The binder, a nanobody, covered a surface of a bacterial DUF433 domain-containing protein made up of short helical stretches and the loops beside them, where aromatic and aliphatic side chains lay among charged ones. All structures and binding outcomes described here were computational estimates, and none was measured.

Target sequence: MNTKGRKPDPPGDWRDRISVDPNVCHGKPCIKGTRIMVSIILDYLSASEPVEEIVRQYPSLTREDIQAAMQYAAWLAHEEEEHPLHSETTV

Starting binder sequence: EVKLVESGGGLVQPGGSLRLSCAASGSILSFPLMGWYRQTPGKQRDLVADISRSGSTYYGDSVKGRFTISRDNTKNTVYLQMNSLKPEDTAVYYCYGLSRSHQSYWGQGTQVTVSS

Modelled complex:
């Protein structure tokens, strides 16, 4: 409810902007309504490309789409923390 | 490679319930995310619900409060309980899993038809 205070807005769920379809991007996560893989966006970000340059290269993207790609990566990293090697390996 | 097989679809009257099952041929712990999409002819697949290995759930807006996703790691099965079904829920329901390599795996789909 309180989306404008000192607290950061809760991040939108990345699933609002990222989808999976076997016939799009060979079944890899893509920005909804495009054929732009999340991994491509993350590659640009990891190479320190400014968000403005990413949008220039892919005019169909919004800044919110790029944020969703980062949210996806962060979600995945947190998911791996919740399943440490001990719980994922047979000991 | 893990195979996904859906069951539990069928014909039901509006207001009815169905429970879909997605049985995996191997451990569902290999998928950070598993869940359900649905598709009507001529439209893109819509995310219905998914569940992480940790048990965190997500629901599409059109099914919140009516559908419940759950998982049973010992049976390597994911379930979708669908209550208060509406004609708009008529679709082919696909089980999916998203691997750590960001590759999706899909079942062959099960038809759900909600009609008088």
């Amino acid at each position: 409810m309180n989306t404008k205070g000192r607290k950061p807005d809760p991040p939108g769920d990345w699933r609002d902007r990222i989808s999976v379809d076997p016939n799009v991007c060979h079944g890899k996560p893509c920005i909804k309504g495009t054929r732009i893989m999340v991994s491509i966006i993350l590659d640009y970000l990891s190479a320190s490309e400014p968000v403005e340059e990413i949008v220039r290269q892919y005019p169909s993207l919004t800044r919110e789409d790029i944020q969703a790609a980062m949210q996806y990566a962060a979600w995945l990293a947190h998911e791996e923390e919740e399943h440490p090697l001990h719980s994922e390996t047979t000991v | 490679e893990v195979k996904l097989v859906e069951s539990g679809g069928g014909l039901v009257q509006p207001g009815g319930s169905l429970r879909l099952s997605c049985a995996a041929s191997g451990s569902i712990l290999s998928f950070p995310l598993m869940g359900w999409y649905r598709q009507t002819p001529g439209k893109q697949r819509d995310l219905v619900a998914d569940i992480s290995r940790s048990g965190s759930t997500y629901y599409g807006d059109s099914v919140k409060g009516r559908f419940t996703i759950s998982r049973d790691n010992t049976k390597n099965t994911v379930y979708l309980q669908m209550n208060s079904l509406k004609p708009e829920d008529t679709a082919v329901y696909y089980c999916y899993g998203l691997s750590r390599s960001h590759q999706s795996y899909w079942g062959q789909g099960t038809q759900v038809t909600v009609s008088s």

Residues were numbered sequentially along each chain, without an antibody numbering scheme. Every mutation was in the binder, and each mutant was built on and compared with the current lead, initially the starting design.

The first mutant was P32->I/Y58->G/H102->W. P32 in CDR1 had rested on target L76, and Y58 in CDR2 on target D13 and R15, with a hydrogen bond to D16. H102 in CDR3 had touched target P29, Y72 and L76 and hydrogen-bonded to Y72. Introducing the three gave much looser predicted binding. No reliable pose emerged, and no single mutation could be blamed.

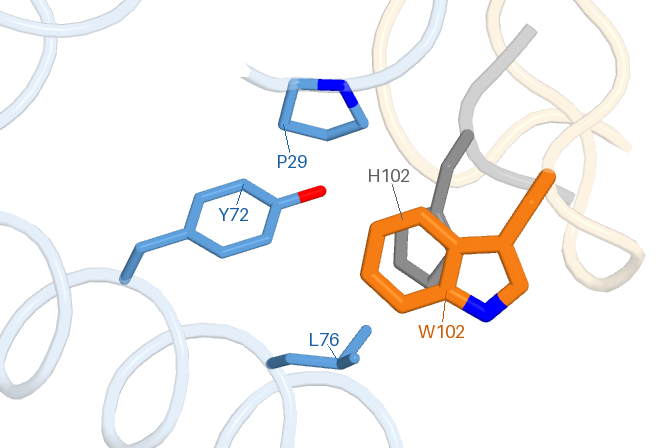
H102->W beside target P29, Y72 and L76, with the old side chain in gray, the new one in orange and target residues in blue. These views use one predicted model apiece and draw its polar contacts as dashes; the text follows the consensus of the predictions, so the two can differ.

H102->W was then tested alone, replacing the same hydrogen-bonding histidine. This variant lost predicted affinity and was dropped. The tryptophan reached additional target residues, V38, S39 and L42, but made no hydrogen bond to Y72. In this background, the wider contact apparently did not repay that loss.

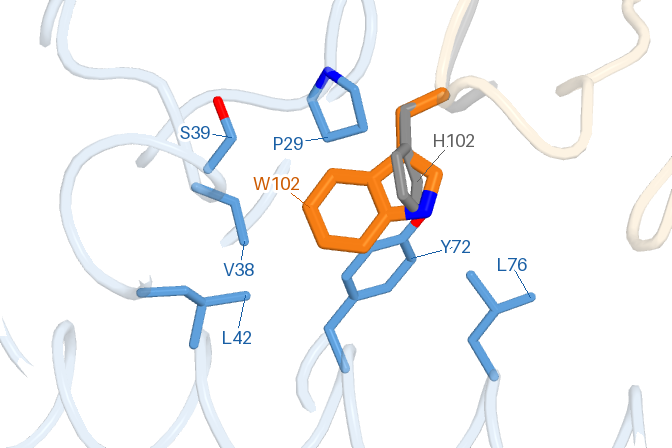
H102->W with target P29, V38, S39, L42, Y72 and L76.

S52->N/H102->S/Q103->L changed H102 together with two other hydrogen-bonding residues: S52 in CDR2 had bonded to target E79, and Q103 in CDR3 to the backbone of target H26. The modelled interaction became stronger, and this mutant became the current lead. N52 kept the bond to E79 and also packed against it, S102 kept the bond to Y72, and L103 lay against target K28. Added packing with two polar contacts preserved may have helped, although the contributions could not be separated.

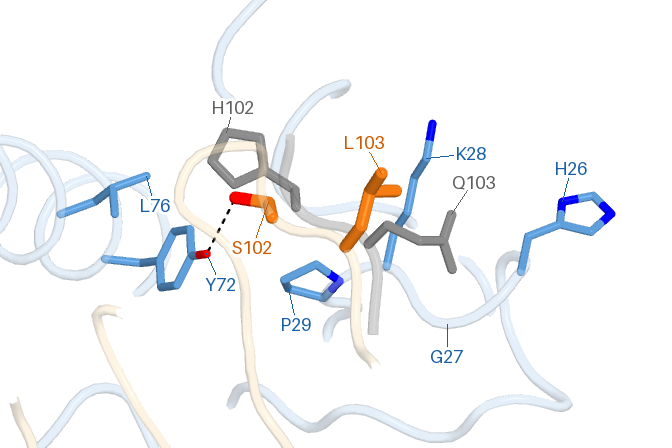
H102->S and Q103->L with target H26, G27, K28, P29, Y72 and L76.

In L33->A/S102->W, the CDR1 leucine had leaned on target W14 and W75, while the serine had touched target P29 and bonded to Y72. The calculations suggested better binding, and both mutations were carried forward. The pose shifted: A33 touched W75, W102 spread over target P29, V38, L42, Y72, A73 and L76, and binder N52 traded its bond to E79 for one to the W75 backbone. Since tryptophan had fared worse earlier, its value probably depended on its surroundings, with the smaller residue 33 perhaps letting the binder settle differently.

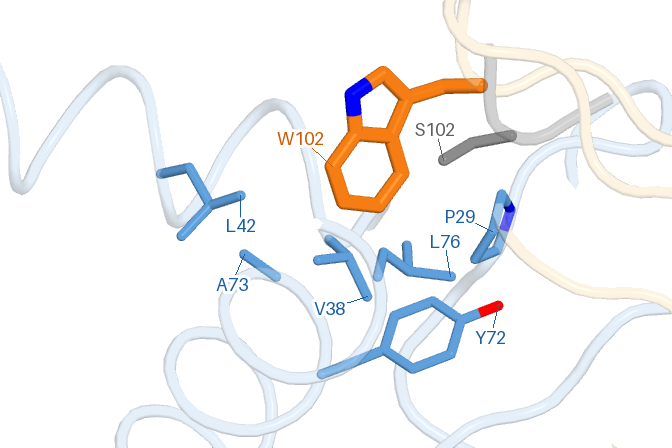
S102->W with target P29, V38, L42, Y72, A73 and L76.

D50->L replaced a CDR2 aspartate that formed a salt bridge with target R15 and touched W75. With leucine in place, predicted binding was far looser, and no dependable pose was found. A hydrocarbon side chain cannot balance arginine's charge, so the salt bridge was probably an anchor.

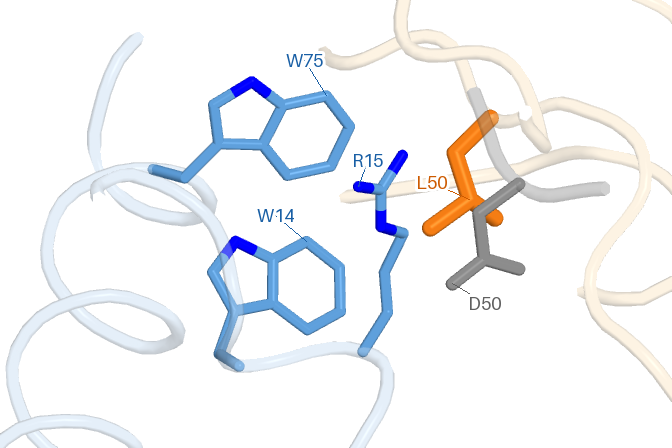
D50->L with target W14, R15 and W75.

N52->L/Y58->L/L98->R altered three contacting residues. N52 had bonded to the target W75 backbone, Y58 now bonded to target W14 and lay against W14, R15 and W75, and L98 in CDR3 covered target P29, Y72 and L76. The variant lost much of its predicted affinity and could not be placed with confidence. Lost hydrogen bonds or a charge on a nonpolar patch could each have contributed.

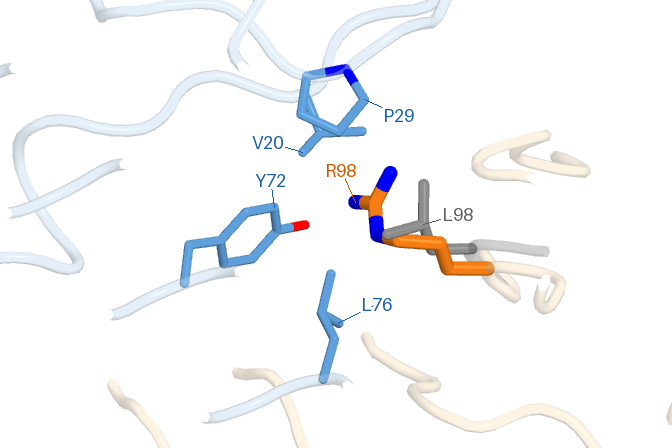
L98->R, overlaid on the earlier design's pose, with target V20, P29, Y72 and L76.

Y58->L alone replaced the tyrosine lying against target W14, R15 and W75. Relative to the current lead, the computed interaction was far weaker, again without a trustworthy pose. This mutation was thus sufficient for a large loss, possibly because branched leucine fitted poorly where a flat ring had been.

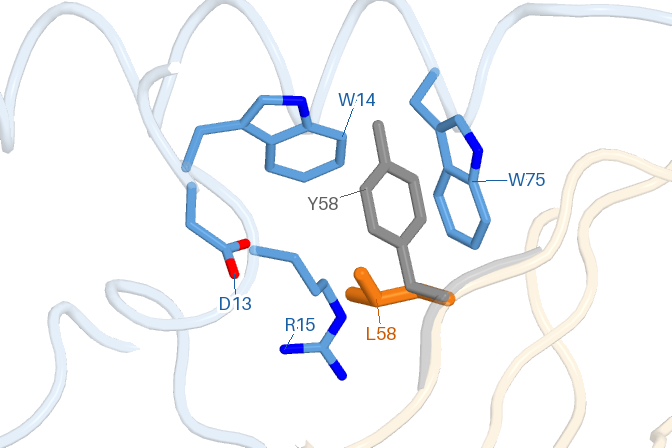
Y58->L, overlaid on the earlier design's pose, with target D13, W14, R15 and W75.

Y58->G removed that side chain altogether, along with its bond to target W14. Modelling suggested better binding, and the mutant became the current lead. G58 only grazed target R15, while binder D50 gained packing against that arginine and binder Y37 lost its hydrogen bonds to R15 and the V20 backbone. The vacated space may have let R15 settle against D50 in a way leucine did not, although the contacts explained the gain only in part.

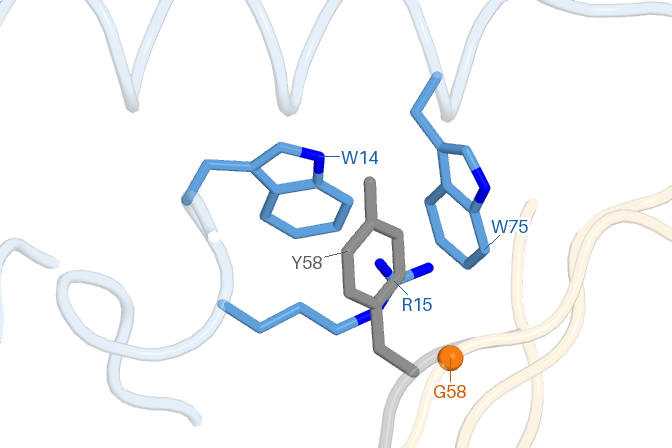
Y58->G with target W14, R15 and W75.

L103->Q restored the original glutamine where leucine now only brushed target H26, G27 and K28. Predicted binding held steady, and the leucine was retained. Q103 regained its bond to the H26 backbone, which apparently added little.

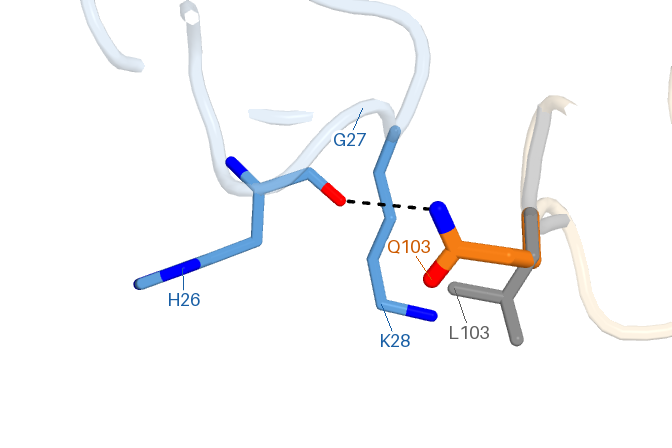
L103->Q with target H26, G27 and K28.

A33->W/G58->E enlarged two small residues, one resting on target W75 and the other scarcely reaching target R15. This variant suffered a large loss of predicted affinity and had no reliable pose. Crowding at either site was plausible, even though glutamate might have paired with R15.

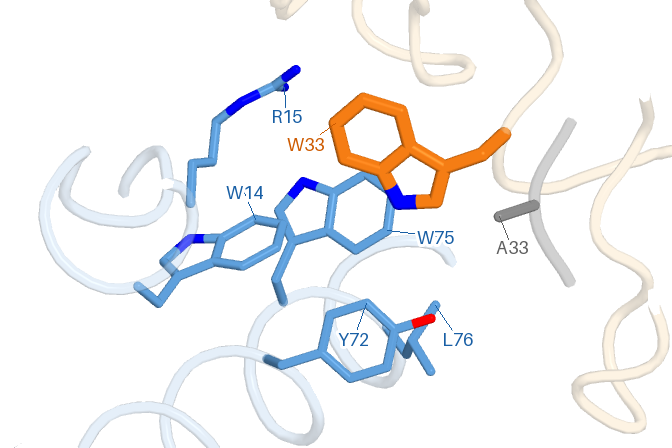
A33->W with target W14, R15, Y72, W75 and L76.

I51->W/N52->T changed adjacent CDR2 residues: I51 had hardly touched target W75, whereas N52 had packed on it and bonded to its backbone. The modelled interaction became far weaker, with no credible pose. The shorter threonine may have missed the backbone, or tryptophan may have distorted the binder's loop.

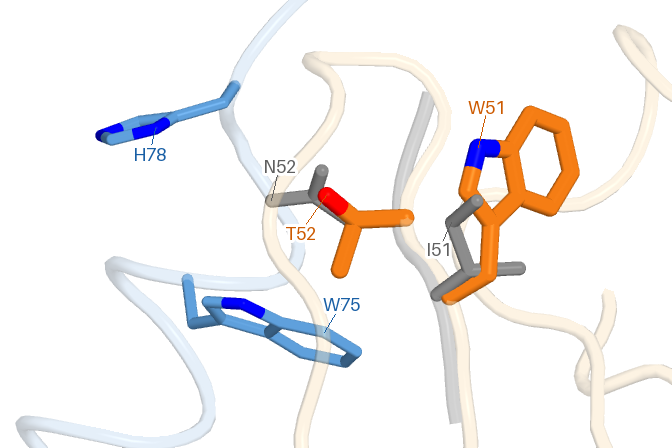
I51->W and N52->T, overlaid on the earlier design's pose, with target W75 and H78.

S104->H replaced a CDR3 serine that held the target G27 backbone through both its main chain and its side chain. The calculations pointed to much poorer binding. Histidine bonded to the backbones of target V20 and G27 and touched K28 and P29, but the main-chain pairing disappeared, as did the bond from binder R45 to target D21. The larger ring probably pushed the two backbones out of alignment.

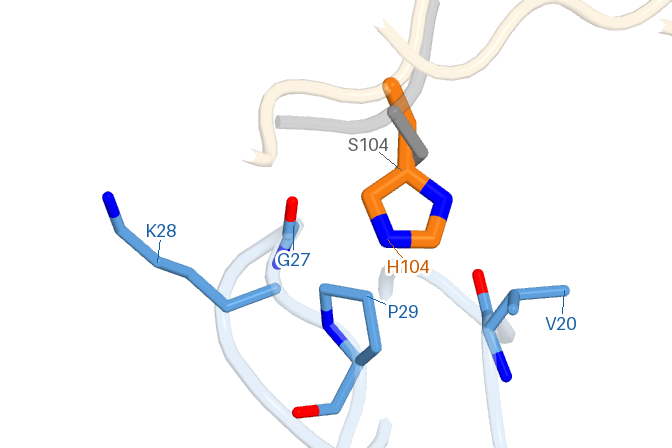
S104->H with target V20, G27, K28 and P29.

N52->S/W102->S replaced the asparagine bonded to the target W75 backbone and the tryptophan covering target P29, V38, L42, Y72 and L76. Introducing the two serines gave far looser predicted binding and no dependable pose. Each had appeared in an earlier lead, so the shifted pose had probably come to rely on one or both larger side chains.

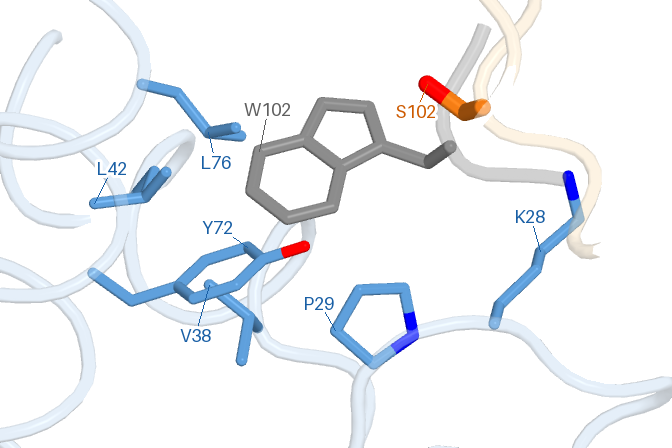
W102->S with target K28, P29, V38, L42, Y72 and L76.

In A33->Y/R53->T/S54->R, A33 had touched target W75, while in CDR2, R53 had formed a salt bridge with target E79 and S54 had rested on E81. The variant lost a great deal of predicted affinity. Y33 contacted target Y72, W75 and L76, and R54 bonded to H78, but T53 barely reached the acidic loop and binder L98 left target L76. The missing salt bridge and the bulk at position 33 were both plausible causes.

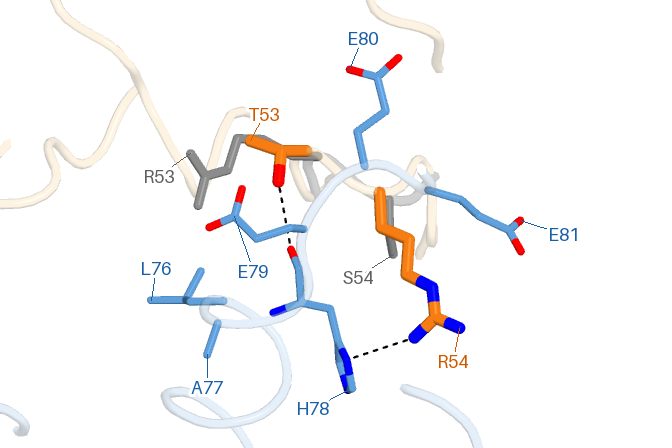
R53->T and S54->R with target L76, A77, H78, E79, E80 and E81.

L98->T replaced the leucine packed against target P29 and L76. Compared with the current lead, the computed interaction was much weaker. Threonine only skimmed target Y72 and L76, and binder S104 lost its main-chain bond to G27. The shorter, polar side chain probably left this hydrophobic site underfilled.

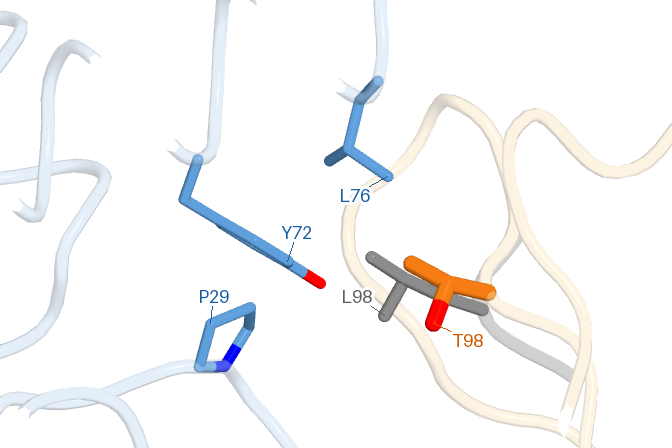
L98->T with target P29, Y72 and L76.

Y59->F removed the hydroxyl from a CDR2 tyrosine in marginal contact with target D13 and R15. Modelling suggested essentially unchanged binding, and the mutation was not kept. F59 still grazed R15, consistent with a peripheral role.

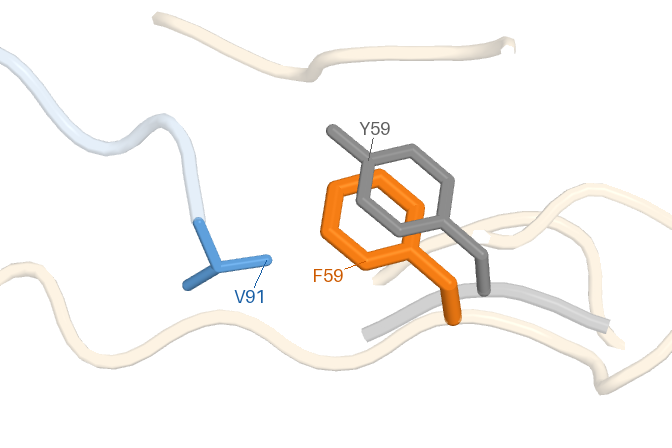
Y59->F with target V91.

T57->Q lengthened another CDR2 residue that scarcely touched target R15. Predicted binding stayed about level, so the current lead stood. Q57 remained marginal, and changes elsewhere may have cancelled out: binder R100 gained a salt bridge with target E79, while binder R45 lost its bond to D21.

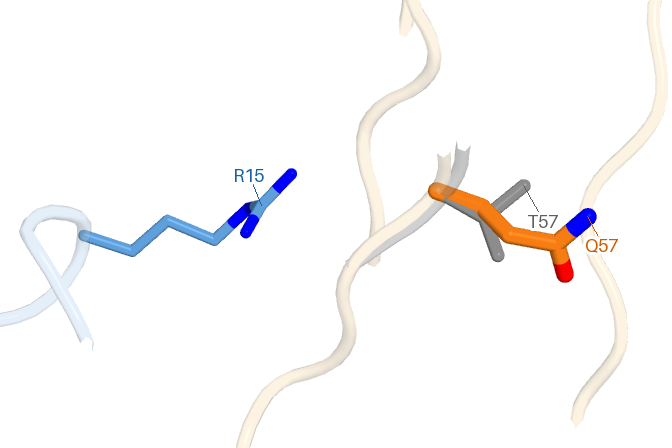
T57->Q with target R15.

A33->R/I51->R/Y59->M changed the alanine resting on target W75 and two residues that only brushed the target, I51 at W75 and Y59 at D13 and R15. The variant's predicted affinity fell steeply, and no reliable pose was obtained. Two long, charged side chains may have been hard to accommodate near W75, although neither was tested alone.

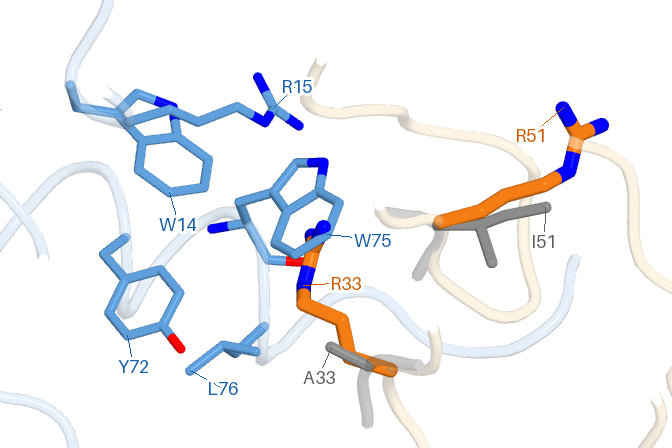
A33->R and I51->R, overlaid on the earlier design's pose, with target W14, R15, Y72, W75 and L76.

The best design overall carried L33->A/S52->N/Y58->G/H102->W/Q103->L. It was predicted to bind far better than the starting design, with moderate confidence in the modelled interface.

Final binder sequence: EVKLVESGGGLVQPGGSLRLSCAASGSILSFPAMGWYRQTPGKQRDLVADINRSGSTGYGDSVKGRFTISRDNTKNTVYLQMNSLKPEDTAVYYCYGLSRSWLSYWGQGTQVTVSS

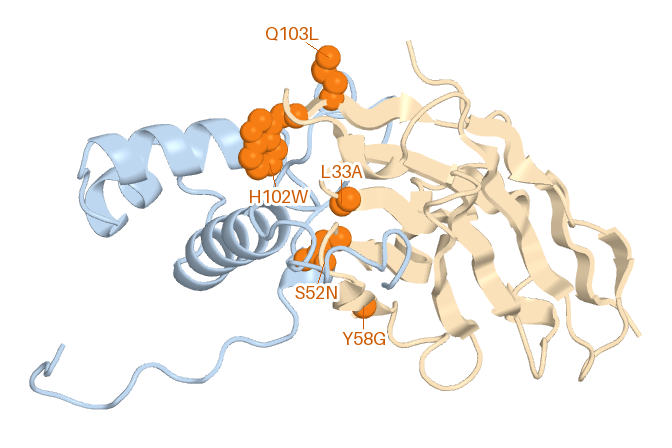
The whole final complex, with the target in pale blue, the binder in pale orange and side chains that differ from the start as orange spheres.

The predictions favored a hydrophobic centre, with binder L98 on target P29 and L76, flanked by two polar anchors: acidic D50 paired with target R15, and small S104 bonded to the target G27 backbone. Single mutations supported each of these, as well as glycine over tyrosine or leucine at position 58 in the later pose. Evidence from combined mutations favored tryptophan at 102 across target P29, V38, L42, Y72 and L76, but only in a background with a small residue at 33 and asparagine at 52 against target W75. It also favored, less certainly, keeping basic R53 beside target E79. Binder positions 57, 59 and 103 tolerated the single changes tried. The models argued against removing the charge at 50, placing a short polar residue at 98, enlarging 104 or, more tentatively, adding bulk at 33 and 51, even where the new side chain touched more of the target.